# Designing a nanobody against a UPF0033 domain protein

The target was a UPF0033 domain-containing protein from the TACK group.

Target sequence (possibly a single domain of the protein): MRRNTRFIDLRGQKSPFALIRIAKEVKKAKPDEILEFLVDDPETVDEVSPWSERTGNKIISMKKEDSSWIIRIRRRS

Starting nanobody, numbered sequentially along the chain: QVQLVESGGGLVQAGGSLRLSCAASGSIDLIYNMGWYRQAPGKQREVVATSGYSGRTYYADSVKGRFTISRDNDKNTVDLQMNNLKPEDTADYYCRAVVLRDGEYLGIYWGQGTQVTVSS

Computed backbone of the complex, before any changes:
């Protein structure tokens, strides 16, 4: 895992605002930049995969730790 | 763009039933959350029922057991079956959807509303 990956903590934020924040941060990123999101809303976790598929931004990994998920996303080229 | 059109509102006697329908149209790649909100005169808009992307539903405590939300992802519609209506259900009912459009824009959209009046 790269140490210089930008990290955004979204715990406590629910759908749709958490997903909207993910989309905004990824859109601001440079092409191919990897961002890391910490999410604790199950609805948002369910939404990120279809968002990734439809927008072309890639989910690099999604790891559940306790009641949260660490989601790493690469901005499309 | 994205349009939400509600239908099915009206005047009904207490204890009666109504079915609201909302259809989303326009530049839609995907709809995530879709649901119903209401606003009575002098009150803040409140959630009534929602249907999430994976099929998870939410109901306000005041409507549980009386209202049923259903969603058709092929038609981009969400319906609200309202049974055993009470005067306190009187409100403007609004459809809301969270929509991905044009491959990149994720936003919240509202319908124009449909009035429900429950007489005693």
């Amino acid at each position: 895992m790269r140490r210089n990956t930008r990290f955004i903590d979204l715990r406590g934020q629910k759908s749709p605002f958490a997903l909207i924040r993910i989309a905004k941060e990824v859109k601001k990123a440079k092409p191919d930049e990897i961002l890391e999101f910490l999410v604790d809303d199950p609805e948002t976790v369910d939404e990120v995969s279809p968002w990734s598929e439809r927008t072309g931004n890639k989910i690099i990994s999604m790891k559940k730790e306790d009641s949260s998920w660490i989601i790493r996303i690469r901005r499309r080229s | 763009q994205v349009q939400l059109v509600e239908s099915g509102g009206g005047l009904v006697q207490a204890g009666g039933s109504l079915r609201l329908s909302c259809a989303a149209s326009g530049s839609i790649d995907l709809i995530y959350n879709m649901g119903w909100y209401r606003q009575a005169p002098g009150k803040q808009r409140e959630v009534v029922a929602t249907s999430g992307y994976s099929g998870r539903t939410y109901y306000a405590d005041s409507v549980k057991g009386r209202f049923t939300i259903s969603r058709d992802n092929d038609k981009n519609t969400v319906d609200l079956q309202m049974n055993n209506l009470k005067p306190e259900d009187t409100a403007d009912y609004y459809c809301r959807a969270v929509v991905l459009r044009d491959g990149e824009y994720l936003g919240i959209y509202w319908g124009q509303g449909t009035q429900v009046t429950v007489s005693s």

All structures and binding effects described here were predicted by computer, and none was measured.

## Y53V

The first change put valine in place of the binder's Tyr53, a CDR2 residue that rested against Pro50 in a target helix. Following Y53V, the target was predicted to be bound far worse than by the starting design, which remained the running best. The variant could not be placed reliably on the target. Aromatic rings stack well on proline, and a short, branched valine probably could not supply that broad face.

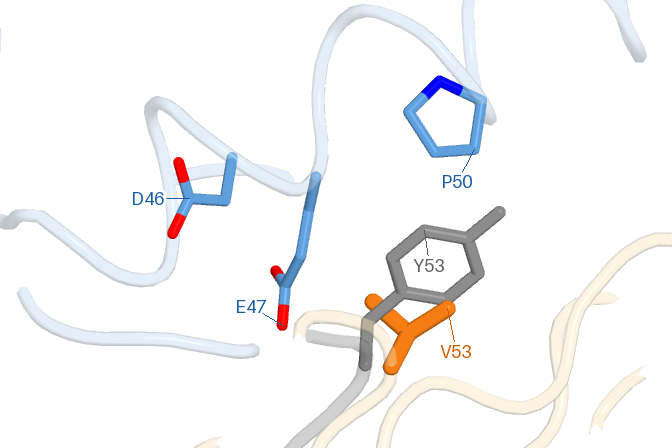
Y53V near the target's Asp46, Glu47 and Pro50, with the old side chain in gray, the new one in orange and target residues in blue. Each close-up shows one of several predicted models, with close polar atoms joined by dashes; the discussion ignores those that don't recur across predictions.

## D102N + I108P

Both changes fell in CDR3. Asp102 had no lasting contact with the target, whereas Ile108 lay against its Pro16, Phe17 and Ile20. Should the binder carry D102N + I108P, its affinity was expected to fall, so the pair was dropped. No dependable binding geometry emerged. Proline is shorter than isoleucine and constrains the backbone, making disruption of that hydrophobic contact a plausible cause, although the changes were not tested separately.

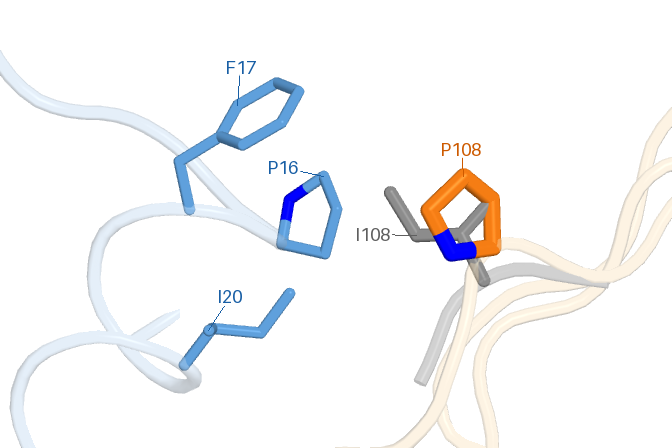
I108P laid onto the earlier design's pose, beside the target's Pro16, Phe17 and Ile20.

## Y32R + G52E

Tyr32 in CDR1 touched the target's Leu19, Glu47 and Pro50 and hydrogen-bonded to the backbone of its Trp51. Gly52 in CDR2 only grazed the target's Glu43. With Y32R + G52E, the models suggested that the binder might well bind far less avidly, and the running best stood. The variant's position on the target was uncertain. Arginine brought charge to a largely nonpolar site, while glutamate added bulk and a like charge near Glu43, so either could have been responsible.

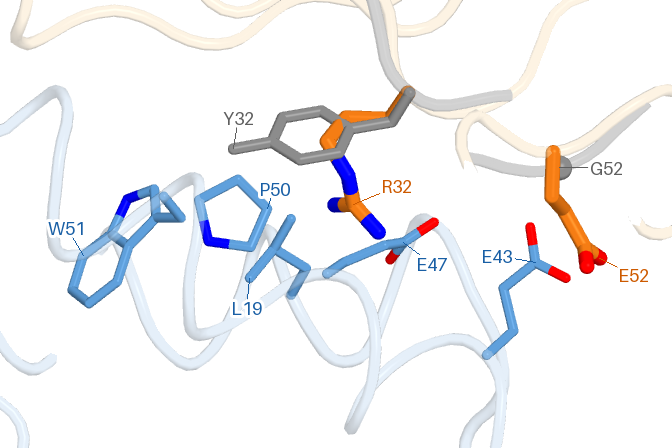
Y32R + G52E laid onto the earlier design's pose, with the target's Leu19, Glu43, Glu47, Pro50 and Trp51.

## N33K

Asn33 in CDR1 made only marginal contact with the target's Glu43. Binding-wise, the N33K variant was predicted to be improved, and it became the running best. Lys33 formed a salt bridge with Glu43 and hydrogen-bonded to the target's loop residue Ser15, including its backbone. The binder's Arg56 also came to rest against Glu43. Lysine apparently had the reach and the compact charged tip to satisfy both the acid and the loop.

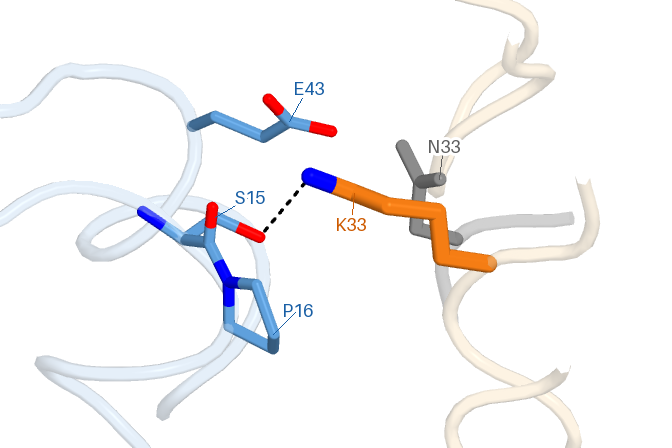
N33K beside the target's Ser15, Pro16 and Glu43.

## L100I

Leu100 in CDR3 lay against the target's helical Arg54 and Thr55. Following L100I, the target was predicted to be bound far worse than by the running best, and leucine was kept. Ile100 touched Trp51 and Arg54 but no longer Thr55, and the binder's Leu30 lost its contact with the target's Pro50. Isoleucine is as large as leucine but branches closer to the backbone, so this site appeared to select for shape as well as hydrophobicity.

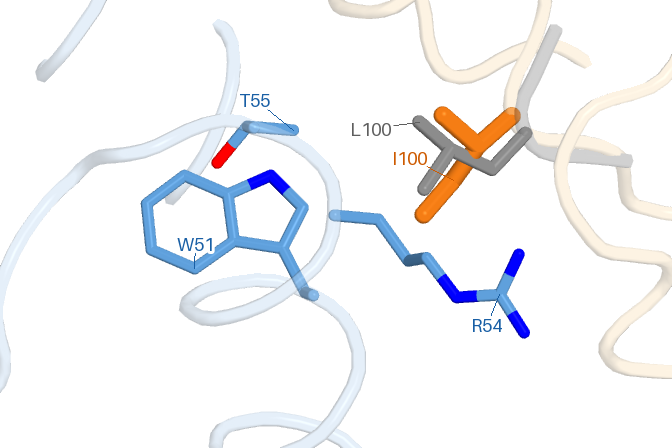
L100I with the target's Trp51, Arg54 and Thr55.

## G103N

Gly103 in CDR3 brushed the target's Arg54, Thr55 and Arg76. Should the binder carry G103N, its affinity was expected to rise, and the change joined N33K in the running best. Asn103 had only the same faint contacts, so the interface did not explain the gain. Asparagine tolerates turn conformations often occupied by glycine while being less flexible, and it may have steadied the loop.

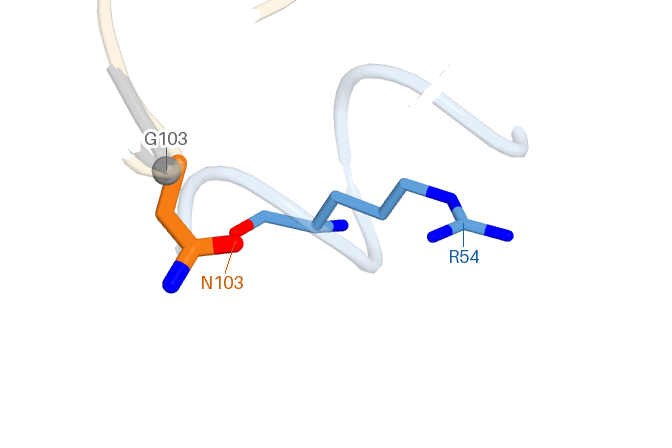
G103N next to the target's Arg54.

## K33R

The binder's Lys33 linked the target's Ser15 and Glu43 through hydrogen bonding and a salt bridge. With K33R, the models suggested much less avid binding, so lysine stayed. Arg33 preserved the salt bridge but gave up the bonds to Ser15. The binder's Tyr32 also lost a hydrogen bond to the backbone of the target's Glu47, and Arg56 no longer leaned on Glu43. Positive charge alone was evidently insufficient, perhaps because the broad guanidinium group fitted poorly where lysine's amine had sat.

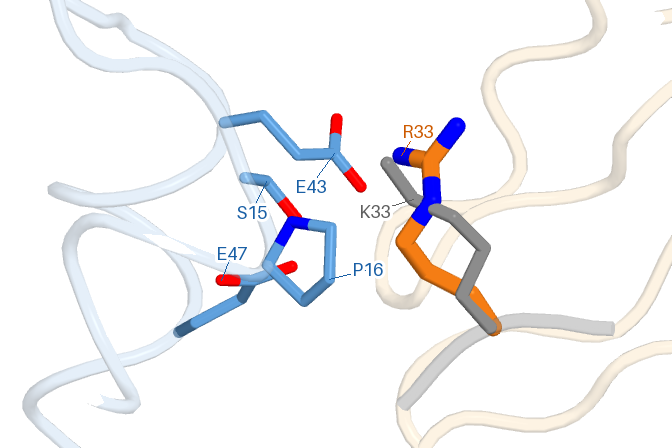
K33R among the target's Ser15, Pro16, Glu43 and Glu47.

## R56N

Arg56 in CDR2 lay along the target's Pro42 and Glu43 and formed a salt bridge with its Asp46. Binding-wise, the R56N variant was predicted to be essentially unchanged, and it was not adopted. Asn56 hydrogen-bonded to Glu43, while the binder's Tyr32 picked up contact with the target's Pro50. These gains may have offset the loss, or the salt bridge may have been worth little to begin with.

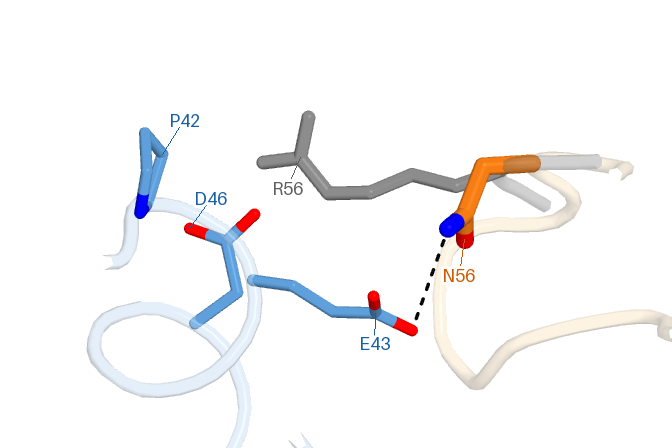
R56N beside the target's Pro42, Glu43 and Asp46.

## G52S + L100P

The binder's Gly52 sat just within reach of the target's Glu43, and its Leu100 covered Arg54 and Thr55. Following G52S + L100P, predicted binding was far worse than for the running best, and neither change was retained. The modelling gave no trustworthy complex. Proline could have bent CDR3 while removing leucine's fit, and serine could have crowded the space around position 52, but their effects could not be separated.

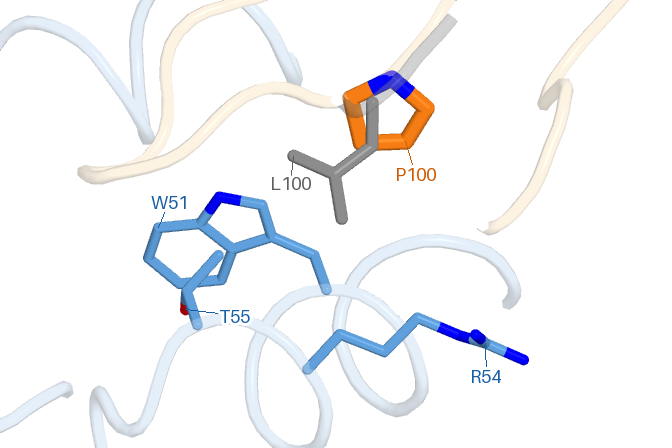
L100P laid onto the earlier design's pose, near the target's Trp51, Arg54 and Thr55.

## R56K

This change put lysine in place of the binder's Arg56, which contacted the target's Pro42, Glu43 and Asp46. Should the binder carry R56K, its affinity was expected to hold roughly steady, and arginine remained. Lys56 scarcely reached Asp46, while the binder's Tyr32 gained contact with the target's Pro50 and its Leu106 with Ala23. Together with R56N, this suggested that a conspicuous salt bridge can be dispensable.

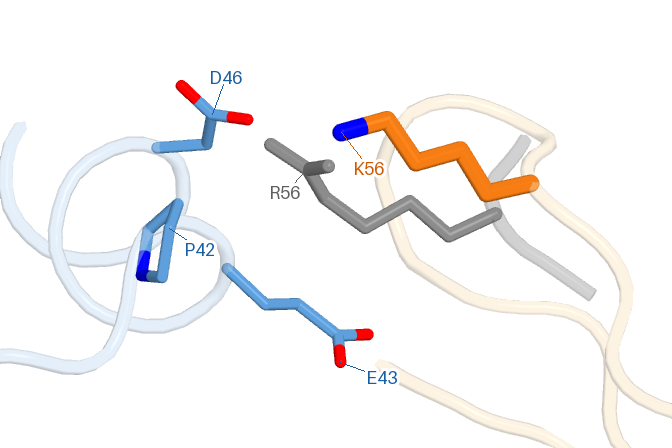
R56K with the target's Pro42, Glu43 and Asp46.

## Y53L + Y105F

The binder's Tyr53 rested on the target's Pro50, and Tyr105 in CDR3 lightly touched its Lys27. With Y53L + Y105F, the models indicated far less avid binding, and the running best was unchanged. The nanobody adopted a different pose, with Leu53 against Glu47 and Pro50 and Phe105 making no consistent contact. The result echoed Y53V and suggested that the ring at position 53 helped orient the binder, though a contribution from Y105F could not be excluded.

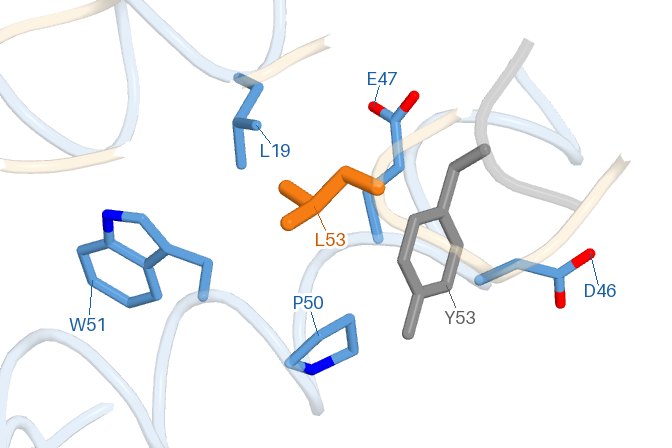
Y53L with the target's Leu19, Asp46, Glu47, Pro50 and Trp51.

## G52R

Arginine replaced the binder's Gly52, which had only fleeting contact with the target's Glu43. Binding-wise, the G52R variant was predicted to be severely impaired, and it was set aside. No convincing pose was found, despite the prospect of pairing with Glu43. Both charges had now fared badly here, glutamate as part of a pair, which hinted at a lack of room or a need for glycine's flexible backbone.

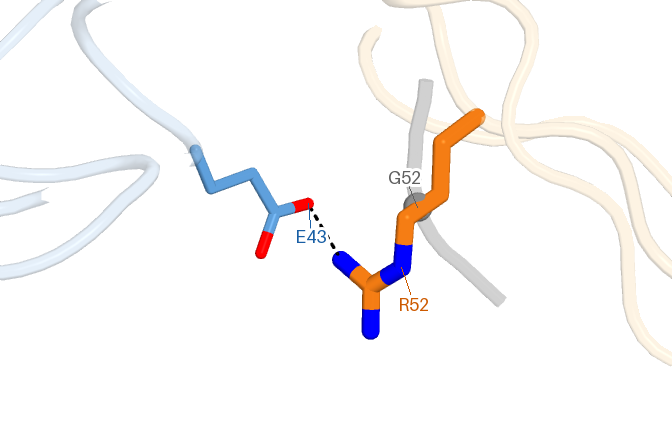
G52R near the target's Glu43.

## Y32F + L106I

The binder's Tyr32 lay against the target's Leu19, Glu47 and Trp51 and hydrogen-bonded to the backbones of the latter two. Leu106 in CDR3 touched the target's Leu19 and Ile20. Following Y32F + L106I, the target was predicted to be bound far better than by the running best, and this variant took over, retaining N33K and G103N.

Phe32 kept the ring's contacts without the hydrogen bonds. Ile106 reached Trp51 as well as Leu19 and Ile20, and the binder's Lys33 settled more closely against Ser15 and Glu43. A buried hydroxyl must give up its bonds to water, so removing it may have cost little, while the nonpolar side chains perhaps fitted more snugly around Leu19 and Trp51. Neither change could be credited individually.

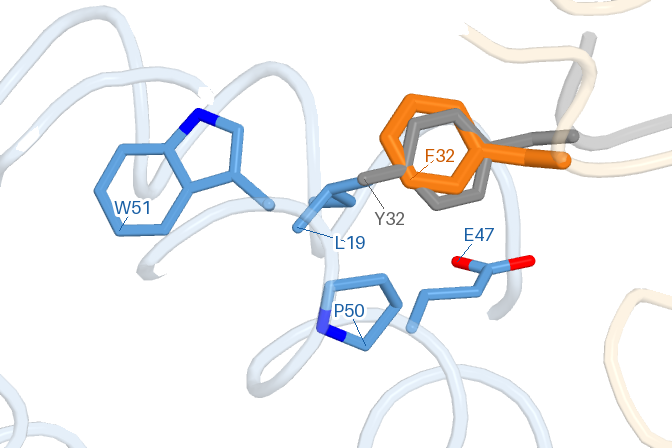
Y32F among the target's Leu19, Glu47, Pro50 and Trp51.

## R56K + I108E

The binder's Arg56 contacted the target's Pro42, Glu43 and Asp46, and its Ile108 covered Pro16, Phe17 and Ile20. Should the binder carry R56K + I108E, its affinity was expected to fall sharply, so the pair was discarded. Neither new residue held a steady contact, and the binder's Lys33 no longer lay snugly against Glu43. Because R56K alone had been neutral in an earlier background, the likelier cause was glutamate, whose charge would be costly to bury on a hydrophobic patch.

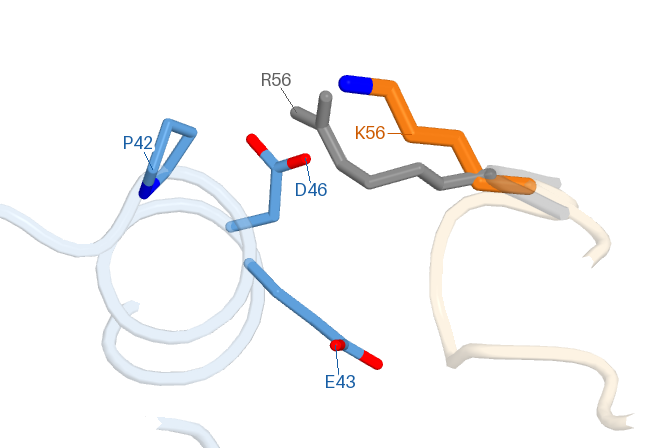
R56K beside the target's Pro42, Glu43 and Asp46.

## F32K

The binder's Phe32 nestled against the target's Leu19, Glu47 and Trp51. With F32K, the models pointed to much less avid binding, and phenylalanine was kept. The variant found no reliable seat on the target. Although Glu47 offered an opposite charge, a thin, charged lysine probably could not replace a ring against Leu19 and Trp51, consistent with the earlier pair containing Y32R.

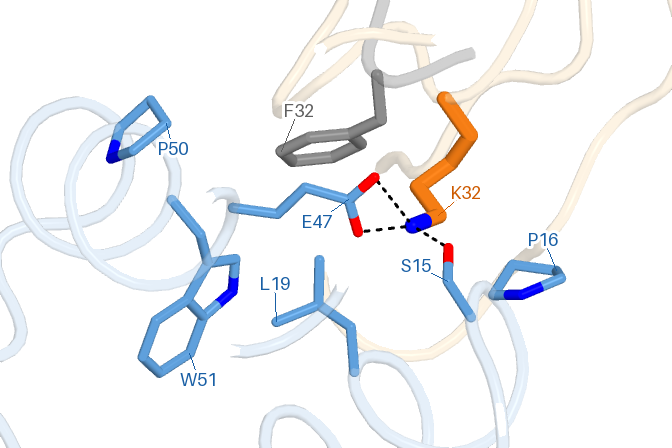
F32K with the target's Ser15, Pro16, Leu19, Glu47, Pro50 and Trp51.

## Y53I + L100E

The binder's Tyr53 contacted the target's Pro50, and its Leu100 contacted Arg54 and Thr55. Binding-wise, the Y53I + L100E variant was predicted to be greatly impaired, and it was not carried forward.

Ile53 touched Glu47 and Pro50. New salt bridges joined the binder's Glu100 and Asp29 to Arg54, and its Glu104 to Arg76. However, Asp29 lost its backbone hydrogen bond to Arg54, Lys33 loosened against Ser15, and Ile108 left Ile20. The added charge pairs apparently could not make up for poorer fit, and either change might have been to blame.

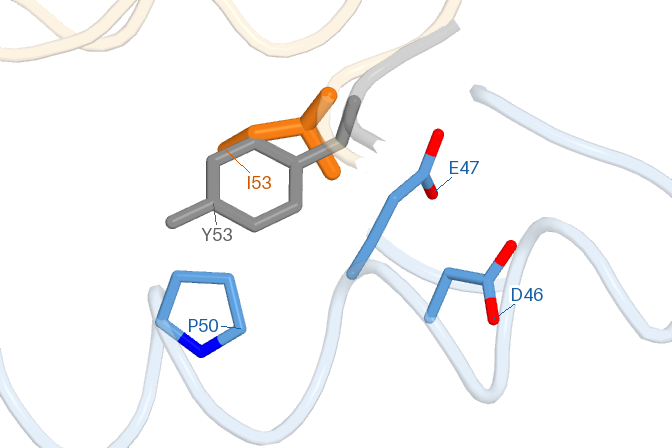
Y53I near the target's Asp46, Glu47 and Pro50.

## G52R + I108M

The binder's Gly52 skimmed the target's Glu43, while its Ile108 sat on Pro16, Phe17 and Ile20. Following G52R + I108M, the target was predicted to be bound far worse than by the running best, which stood. Arg52 pressed against Glu43 and Arg56 gained a salt bridge to it, but Met108 had no stable contact. The binder's Phe32 also lost Trp51, and Lys33 lost its hydrogen bonds to Ser15. Arginine may have pushed the interface out of alignment. Since G52R had already fared badly alone, little could be concluded about methionine.

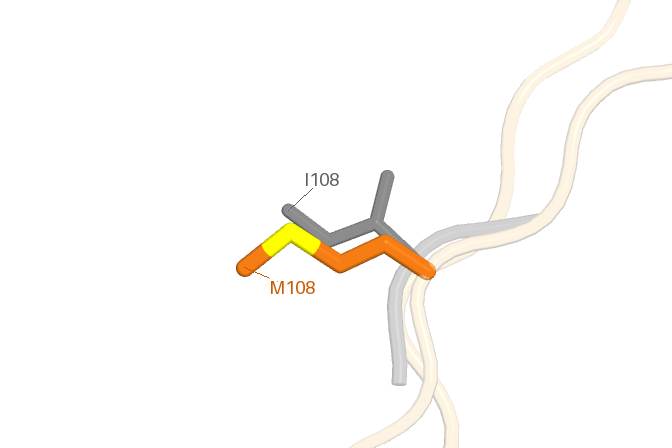
I108M with the old binder laid onto the new pose, where no target residue was close enough to be drawn.

## L100Q

Glutamine replaced the binder's Leu100, which lay across the target's Arg54 and Thr55. Should the binder carry L100Q, its affinity was expected to drop steeply, so leucine again remained. Gln100 touched Arg54 but not Thr55, a contact that isoleucine and glutamate had also lacked. Leucine's forked, nonpolar tip seemed particularly suited to spanning both residues.

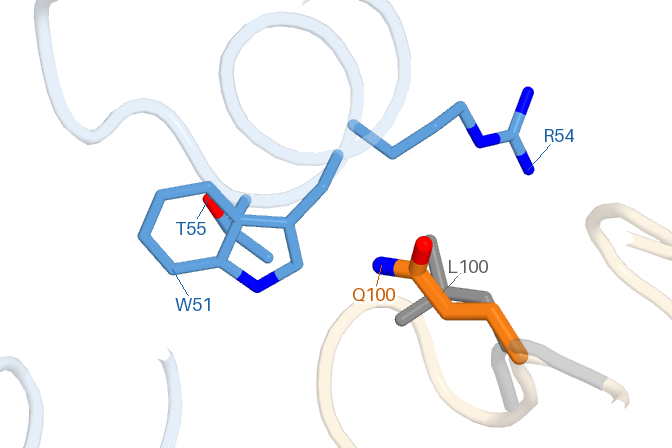
L100Q beside the target's Trp51, Arg54 and Thr55.

## L30S

Leu30 in CDR1 rested against the target's Pro50. With L30S, the models suggested far less avid binding, and the change was rejected. Ser30 made only glancing contact with the target's Arg54. The binder's Phe32 gained contact with Pro50, but Arg56 slipped off Glu43. A small, polar serine probably could not replace the hydrophobic cover that leucine had provided.

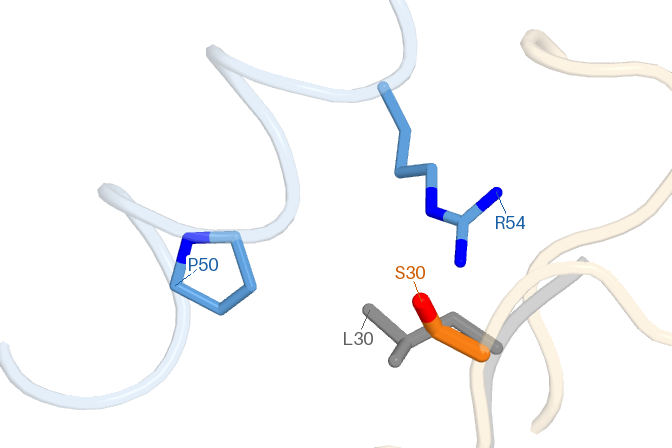
L30S near the target's Pro50 and Arg54.

## The final design and what the target favored

The best design overall carried Y32F + N33K + G103N + L106I. It was predicted to bind far better than the starting nanobody, and its interface was modelled with confidence.

Final sequence: QVQLVESGGGLVQAGGSLRLSCAASGSIDLIFKMGWYRQAPGKQREVVATSGYSGRTYYADSVKGRFTISRDNDKNTVDLQMNNLKPEDTADYYCRAVVLRDNEYIGIYWGQGTQVTVSS

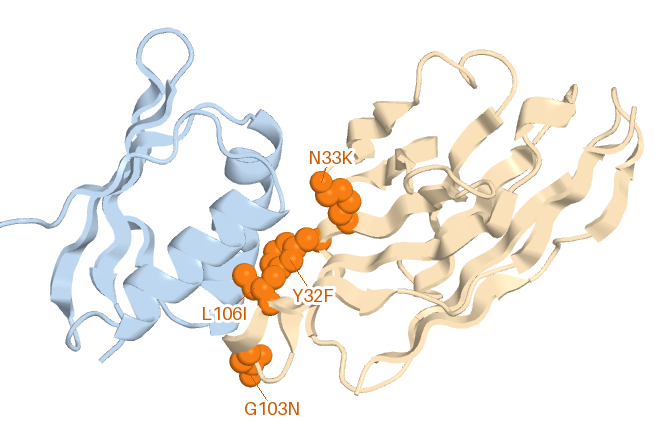
The whole final complex, with the target in pale blue, the binder in pale orange and the side chains that differ from the start as orange spheres.

The predictions favored closely fitted nonpolar side chains against the target's helices. The binder's Phe32 and Ile106, introduced together, shared the target's Leu19 and Trp51. Leu30 and aromatic Tyr53 covered Pro50, and Leu100 spanned Arg54 and Thr55. Ile108 covered Pro16, Phe17 and Ile20, although it was never changed alone.

Among the binder's polar residues, the predictions favored lysine at position 33, linking the target's Ser15 and Glu43, and asparagine at 103, for reasons the contacts did not reveal. Position 56 accepted arginine, lysine or asparagine about equally.

The predictions argued against adding a side chain at the binder's Gly52, removing the ring at position 53, or putting polar or charged residues on the hydrophobic contacts. Even the conservative changes L100I and K33R carried large predicted costs, so a binder for this target appeared to need the right shape more than additional salt bridges.